# Mutating a minibinder against a Bacillaceae peroxiredoxin

The target was a peroxiredoxin from Bacillaceae.

Target sequence: MYDLQLGDQVPNFKLPTISKETYSFEEQKNNHITAWHLIVFFRGSWCPYCIKTLKDIGNHMETFRKMDIRVAAIAAENQKTLKQMAEHESLSFPVLVDEFFTVLDAFGVFTHKTGAPYEDHGAHGEPAYFLINEEGKLMYQQKQTGPFGRPSPLDLSATAQLIKKHLKNLPEE

Starting binder: MPFKDDFKAKYDENGNLTGLKLIKNGVLVSMYADDDDELEVILDDDDIIIKIKRGKKTIKIEVKR

Backbone model:
Amino acid sequence: MYDLQLGDQVPNFKLPTISKETYSFEEQKNNHITAWHLIVFFRGSWCPYCIKTLKDIGNHMETFRKMDIRVAAIAAENQKTLKQMAEHESLSFPVLVDEFFTVLDAFGVFTHKTGAPYEDHGAHGEPAYFLINEEGKLMYQQKQTGPFGRPSPLDLSATAQLIKKHLKNLPEE
Amino acid sequence: MPFKDDFKAKYDENGNLTGLKLIKNGVLVSMYADDDDELEVILDDDDIIIKIKRGKKTIKIEVKR
Repeated sequence: MYDLQLGDQVPNFKLPTISKETYSFEEQKNNHITAWHLIVFFRGSWCPYCIKTLKDIGNHMETFRKMDIRVAAIAAENQKTLKQMAEHESLSFPVLVDEFFTVLDAFGVFTHKTGAPYEDHGAHGEPAYFLINEEGKLMYQQKQTGPFGRPSPLDLSATAQLIKKHLKNLPEE
Repeated sequence: MPFKDDFKAKYDENGNLTGLKLIKNGVLVSMYADDDDELEVILDDDDIIIKIKRGKKTIKIEVKR
């Protein structure tokens, strides 16, 4: 059972992007040594609520950029379908392909292997949001067992700001 | 917490490797090939090498054994 805890080192991973390039989380950290990372898991291109969430994040990328937060999204869906969706919606952040559920399972994302309660789109994960600091340590996670109740981009950016402020203000012992 | 090492492969009806899952030394890897790609896994003494040929490019991913 994989259940990442606050302060845990998040595992490095390599996944293909929808452009068939290789995304390496280790390289992201090495190339952006001060950046935090927002990893967004979503159900699939067939979910209109997921599309809305991804578009909302895309519309707030300047906010994340100013906070030095890098964004990537991951789904257990085939590359061609994800590419078609991301291009149609003009998404500006990396979208990653995890058809084997390798990264979903390691992050403890809730998954359906057969039909979900609302409708059956085959095996897929549910929404989840991970905020990871510059050292690769987990600072926040939100994981859902269903498609409703998602944080907005403003919720996520405010959460990141609050955590950064709290960490700066911790008393010395 | 290290994740347990694992390897899974998917093949088409002609025996061509079309996808793989690799977990090694806590590093998580998944890769896929469609009809226009060639995907190959090579084991050498020190590394697991995943090669992906796409048109004129060959992408190599090395994972320490």

Every structure and binding outcome here came from prediction, not measurement.

## Valine in place of Ile61

The predicted interaction between the target and the Val61 variant benefited, making this the working design. Ile61 had rested against target Lys14 and Thr22, whereas the shorter valine touched only Lys14 in this model. The contacts did not explain the gain.

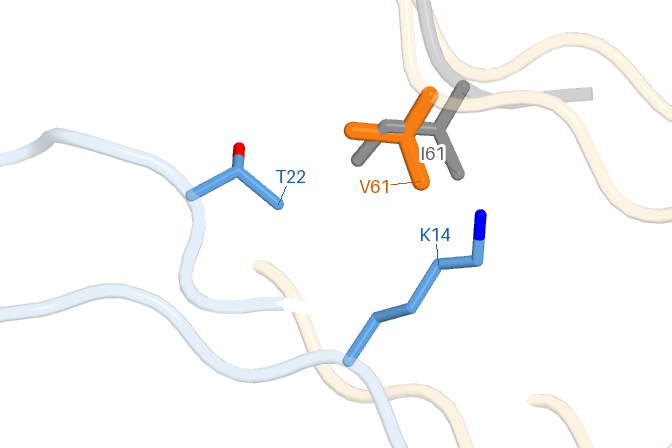
Valine in place of Ile61 beside target Lys14 and Thr22, with the old side chain gray, the new one orange and target residues blue. Dashes in these pictures mark polar contacts in a single prediction; the discussion ignores those that don't recur across predictions.

## Phenylalanine in place of Leu20, lysine in place of Arg54, valine in place of Ile59

Per the model, these mutations probably lowered affinity sharply, and they were dropped. Arg54 had lain against target Lys20 and hydrogen-bonded to its backbone, while binder Leu20 and Ile59 only grazed the target. The variant could not be placed reliably, and no single mutation could be blamed.

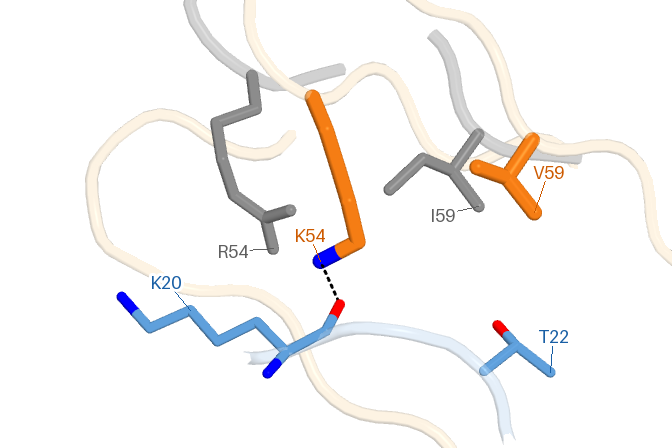
Lysine in place of Arg54 and valine in place of Ile59, near target Lys20 and Thr22.

## Tyrosine in place of Phe3, arginine in place of Lys10, alanine in place of Met31

With these mutations present, predicted binding rose, and all three were kept. Tyr3 retained the contacts with target Tyr2, Pro11 and Ala106 and added a hydrogen bond to the Ala106 backbone. Arg10 stayed against target Phe100 and gained a salt bridge to Glu99. Ala31 gave up methionine's packing on target Lys14, Leu15, Pro16 and Thr22.

Elsewhere, binder Ser30 gained a hydrogen bond to target Asp98, and binder Lys57 a salt bridge to target Glu21. Together, the new polar contacts may have outweighed the lost packing.

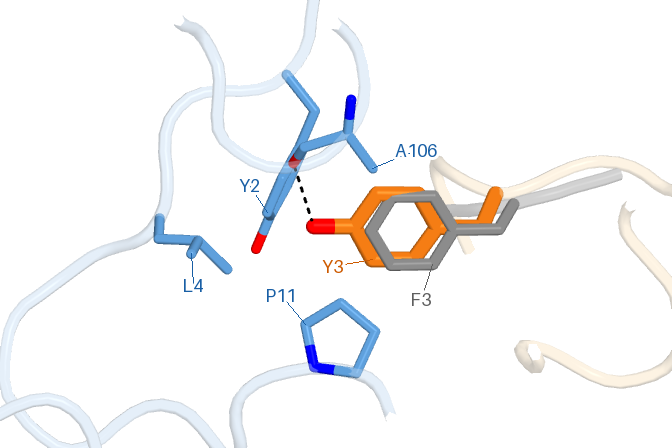
Tyrosine in place of Phe3, among target Tyr2, Leu4, Pro11 and Ala106.

## Lysine in place of Leu28

The computed outcome of Lys28 for target engagement was a large loss, so leucine stayed. Leu28 had nestled among target Pro11, Phe13, Val103 and Ala106, with backbone hydrogen bonds to Asn12 and Lys14. The variant had no dependable binding geometry, plausibly because a charge is costly to bury in that nonpolar pocket.

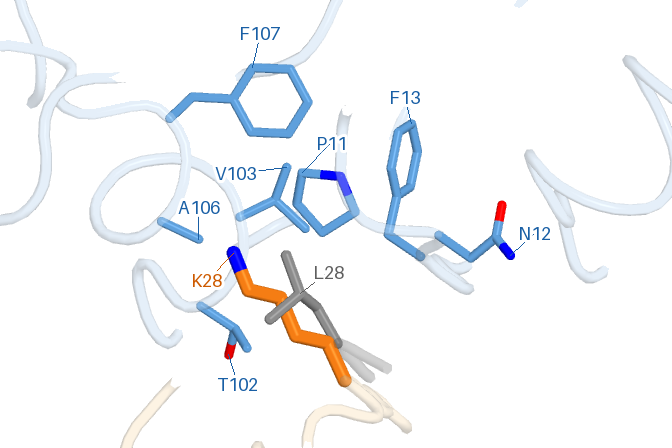
Lysine in place of Leu28, laid onto the earlier design's pose near target Pro11, Phe13, Val103 and Ala106.

## Glutamate in place of Lys57

Introduced into this binder, Glu57 was a roughly neutral change for predicted binding and was not adopted. The salt bridge from Lys57 to target Glu21 vanished without replacement, as did the bond from binder Ser30 to target Asp98. Neither seemed to contribute much.

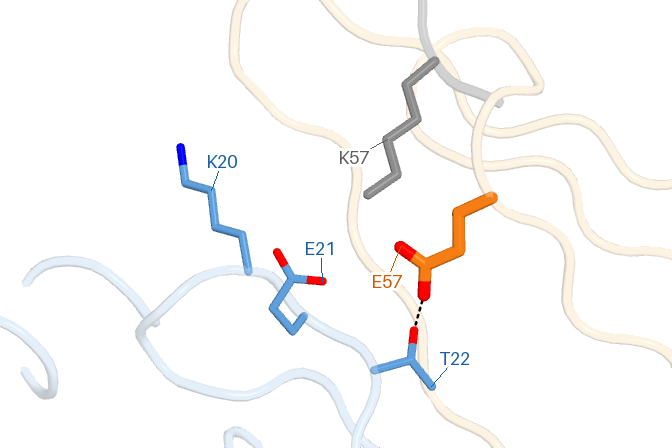
Glutamate in place of Lys57 near target Lys20, Glu21 and Thr22, with the old binder laid onto the new pose.

## Isoleucine in place of Gly19

The modelled interaction between the target and the Ile19 variant suffered badly, and glycine remained. Isoleucine pressed against target Phe100, which glycine had only brushed. However, binder Arg10 lost its salt bridge to target Glu99, and binder Ser30 its hydrogen bonds to target Asp98 and Thr102. The added bulk may have held that target loop away from its partners.

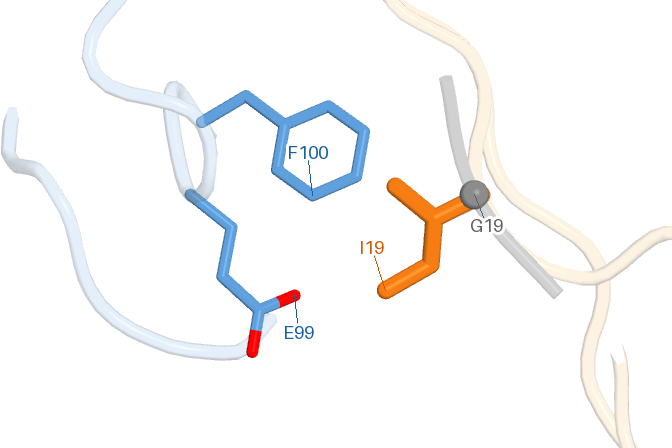
Isoleucine in place of Gly19, beside target Glu99 and Phe100.

## Lysine in place of Tyr3, lysine in place of Arg10, phenylalanine in place of Leu20

Per the model, this combination probably cut affinity steeply, and it was discarded. No convincing complex emerged. Tyr3 had covered target Tyr2, Pro11 and Ala106, Arg10 had paired with target Glu99, and Leu20 had skimmed target Phe100. Lysine had been tolerated at position 10 earlier, so the other two mutations were likelier causes.

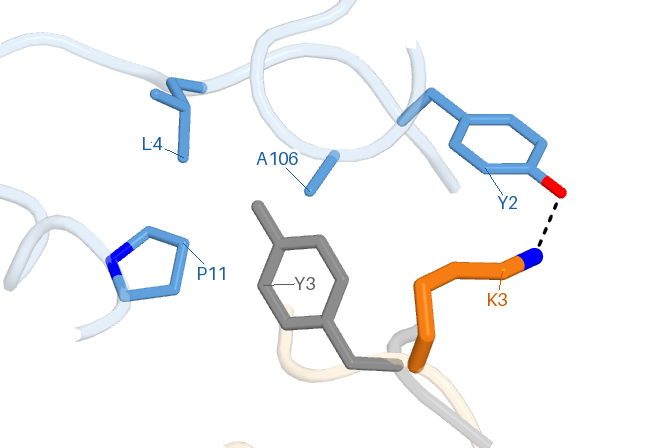
Lysine in place of Tyr3, near target Tyr2, Leu4, Pro11 and Ala106.

## Glutamate in place of Ser30

With Glu30 in place, predicted binding rose, and the mutation joined the working design. Serine had hydrogen-bonded to target Asp98 and Thr102. Glutamate kept the Thr102 bond and the backbone pairing with target Lys14, packed against Leu15, Asp98, Phe100 and Thr102, and hydrogen-bonded to the target backbone from Glu99 through Thr102.

A carboxylate can accept bonds from several backbone amides at once, which probably outweighed repulsion from target Asp98. Among nearby shifts, binder Lys8 came to rest on target Phe100 as binder Arg10 left it.

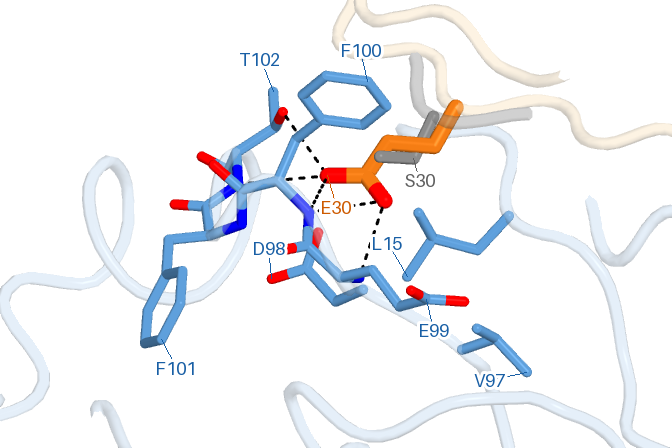
Glutamate in place of Ser30, with target Leu15 and Val97 through Thr102.

## Phenylalanine in place of Gly19

The predicted outcome of Phe19 for engagement was a heavy loss, leaving the working design unchanged. Glycine had sat at the edge of target Phe100, and with a ring there the binder found no trustworthy placement. As with isoleucine, lack of room seemed the likely reason.

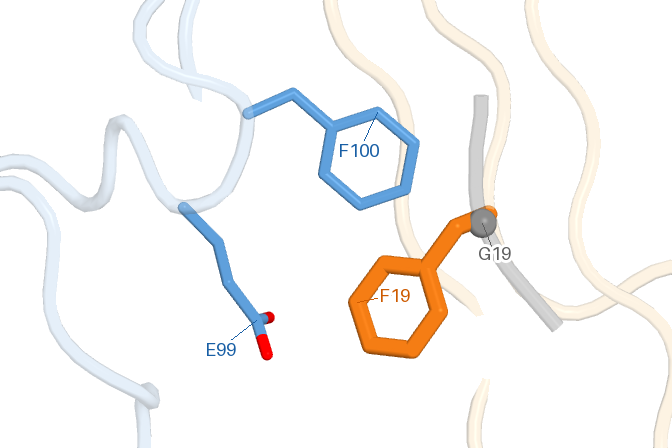
Phenylalanine in place of Gly19, beside target Glu99 and Phe100.

## Lysine in place of Glu30

Introduced into the working design, Lys30 was a major setback for computed binding, so glutamate was retained. The variant's position on the target was uncertain. Lysine's ammonium group cannot accept hydrogen bonds, so it presumably could not reproduce glutamate's hold on the target backbone from Glu99 through Thr102, despite the acidic side chains nearby.

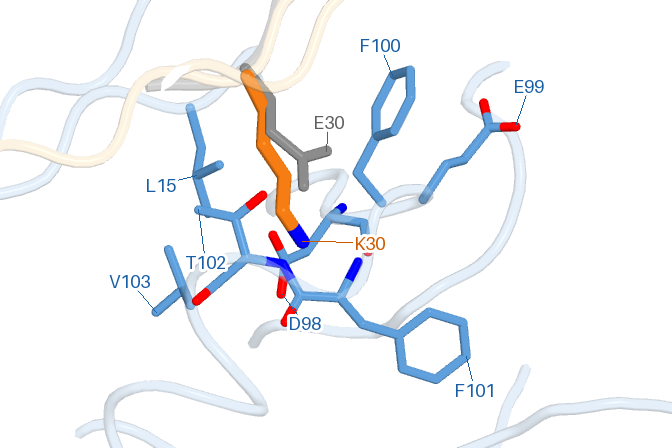
Lysine in place of Glu30, laid onto the earlier design's pose near target Leu15 and Asp98 through Val103.

## Lysine in place of Tyr3, alanine in place of Glu30, aspartate in place of Tyr32

The predicted interaction between the target and this variant suffered severely, and it was set aside. No reliable complex was obtained. The mutations removed the ring beside target Pro11, the carboxylate gripping the target loop, and the tyrosine lying on target Pro16, Val97, Glu99 and Phe100. Any of these could have mattered.

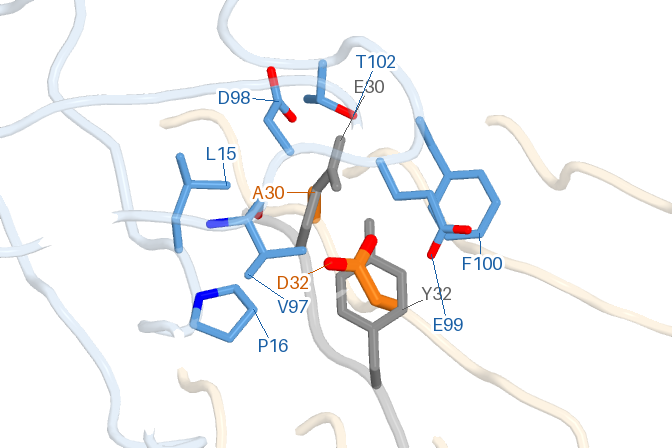
Alanine in place of Glu30 and aspartate in place of Tyr32, near target Leu15, Pro16 and Val97 through Phe100.

## Alanine in place of Leu28, alanine in place of Glu30, lysine in place of Ile49

Per the model, these mutations probably weakened affinity greatly, and none was kept. Both alanines still paired with the backbone of target Lys14, but leucine's pocket contacts and glutamate's loop bonds were gone, as was the backbone bond from position 28 to target Asn12. Binder position 49 had no lasting target contact before or after, though an effect on folding remained possible.

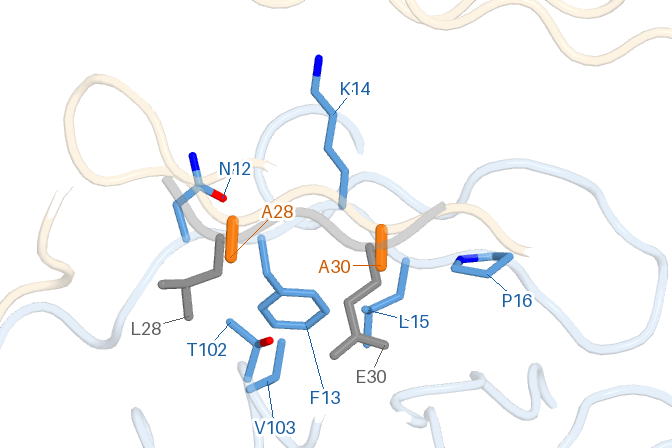
Alanines in place of Leu28 and Glu30, facing target Asn12 through Pro16, Thr102 and Val103.

## Valine in place of Leu28

With Val28 in place, predicted binding fell steeply, and leucine stayed. Leu28 had reached target Pro11, Phe13, Thr102, Val103 and Ala106, whereas the variant settled into no credible complex. Valine is nonpolar but shorter and branched nearer the backbone, suggesting that the pocket also required leucine's reach and shape.

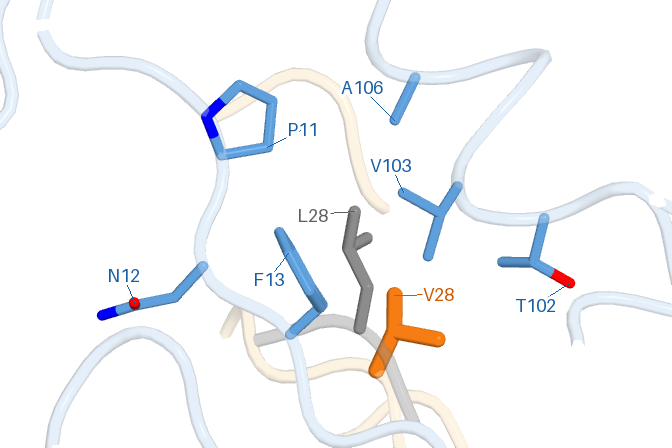
Valine in place of Leu28, near target Pro11, Phe13, Val103 and Ala106.

## Leucine in place of Arg10, alanine in place of Gly19, proline in place of Asp35

The modelled outcome of this set for engagement was a large loss, and it was not carried forward. The bound arrangement was unresolved. Leucine could not supply arginine's salt bridge to target Glu99, and alanine may have crowded target Phe100. Asp35 had made no stable target contact, but proline might have strained its binder loop.

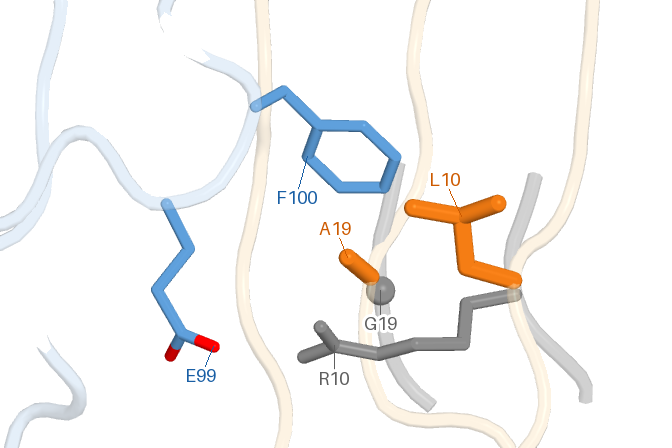
Leucine in place of Arg10 and alanine in place of Gly19, laid onto the earlier design's pose beside target Glu99 and Phe100.

## Alanine in place of Leu28, alanine in place of Glu30, isoleucine in place of Val61

Introduced together, these mutations were a severe setback for predicted binding and were dropped. The alanines preserved backbone pairing with target Asn12 and Lys14 but again lost the side-chain contacts. Ile61 touched target Thr22, while Val61 had by now touched both Lys14 and Thr22. Backbone pairing apparently could not compensate for the missing side chains.

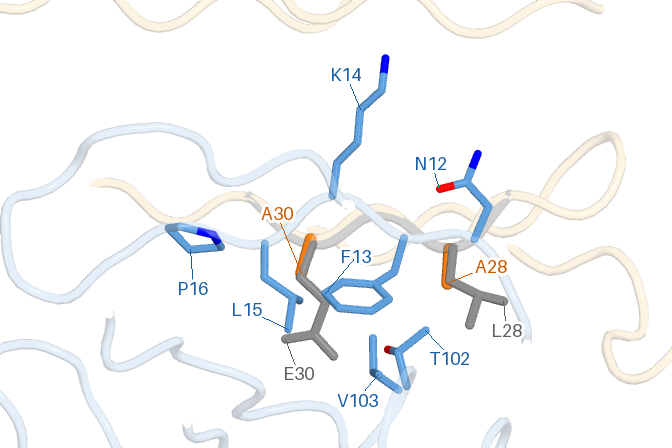
Alanines in place of Leu28 and Glu30, beside target Asn12 through Pro16, Thr102 and Val103.

## Leucine in place of Tyr3, glutamate in place of Asp37, lysine in place of Glu62

The computed interaction between the target and this variant benefited, and all three mutations were kept. Leu3 still covered target Tyr2, Pro11 and Ala106, without tyrosine's hydrogen bond. Glu37 maintained the salt bridge to target Lys20, and the backbone of Lys62 the bond to target Lys14. Binder Arg54 no longer held its charge near target Lys20, which may have helped, while binder Lys57 lost its bridge to target Glu21. The contacts singled out no one mutation.

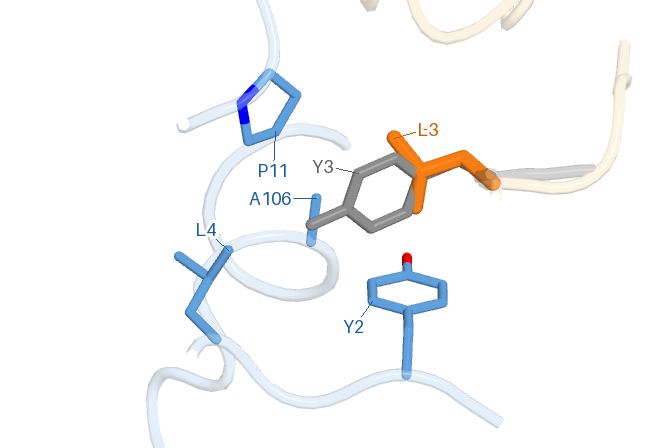
Leucine in place of Tyr3, among target Tyr2, Leu4, Pro11 and Ala106.

## The final design and what the target wants

That variant was the best overall, with predicted binding far better than at the start.

Final binder: MPLKDDFKARYDENGNLTGLKLIKNGVLVEAYADDDEELEVILDDDDIIIKIKRGKKTIKVKVKR

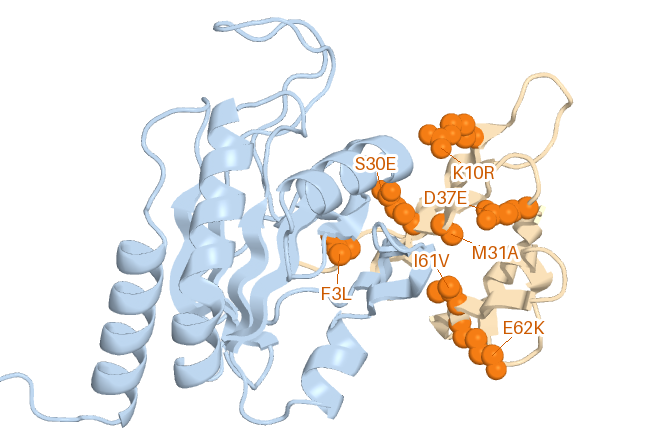
The whole final complex, with the target pale blue, the binder pale orange and side chains that differ from the start as orange spheres.

The predictions favored a binder strand paired with the backbone of target Asn12 and Lys14 and anchored by two side chains. Leucine at position 28 filled the nonpolar pocket around target Phe13 and Val103, and glutamate at 30 bonded to the target backbone from Glu99 through Thr102.

Around these, the favored designs carried a nonpolar or aromatic residue at binder position 3, tyrosine at 32 against target Pro16 and Phe100, and valine at 61. Arginine at 10 paired with target Glu99, and acidic residues at 34 and 37 with target Lys20. Of these supporting positions, only 61 was tested alone.

The predictions argued against shortening or charging binder Leu28, putting a positive charge at 30, trimming both anchors to alanine, or adding bulk at binder Gly19.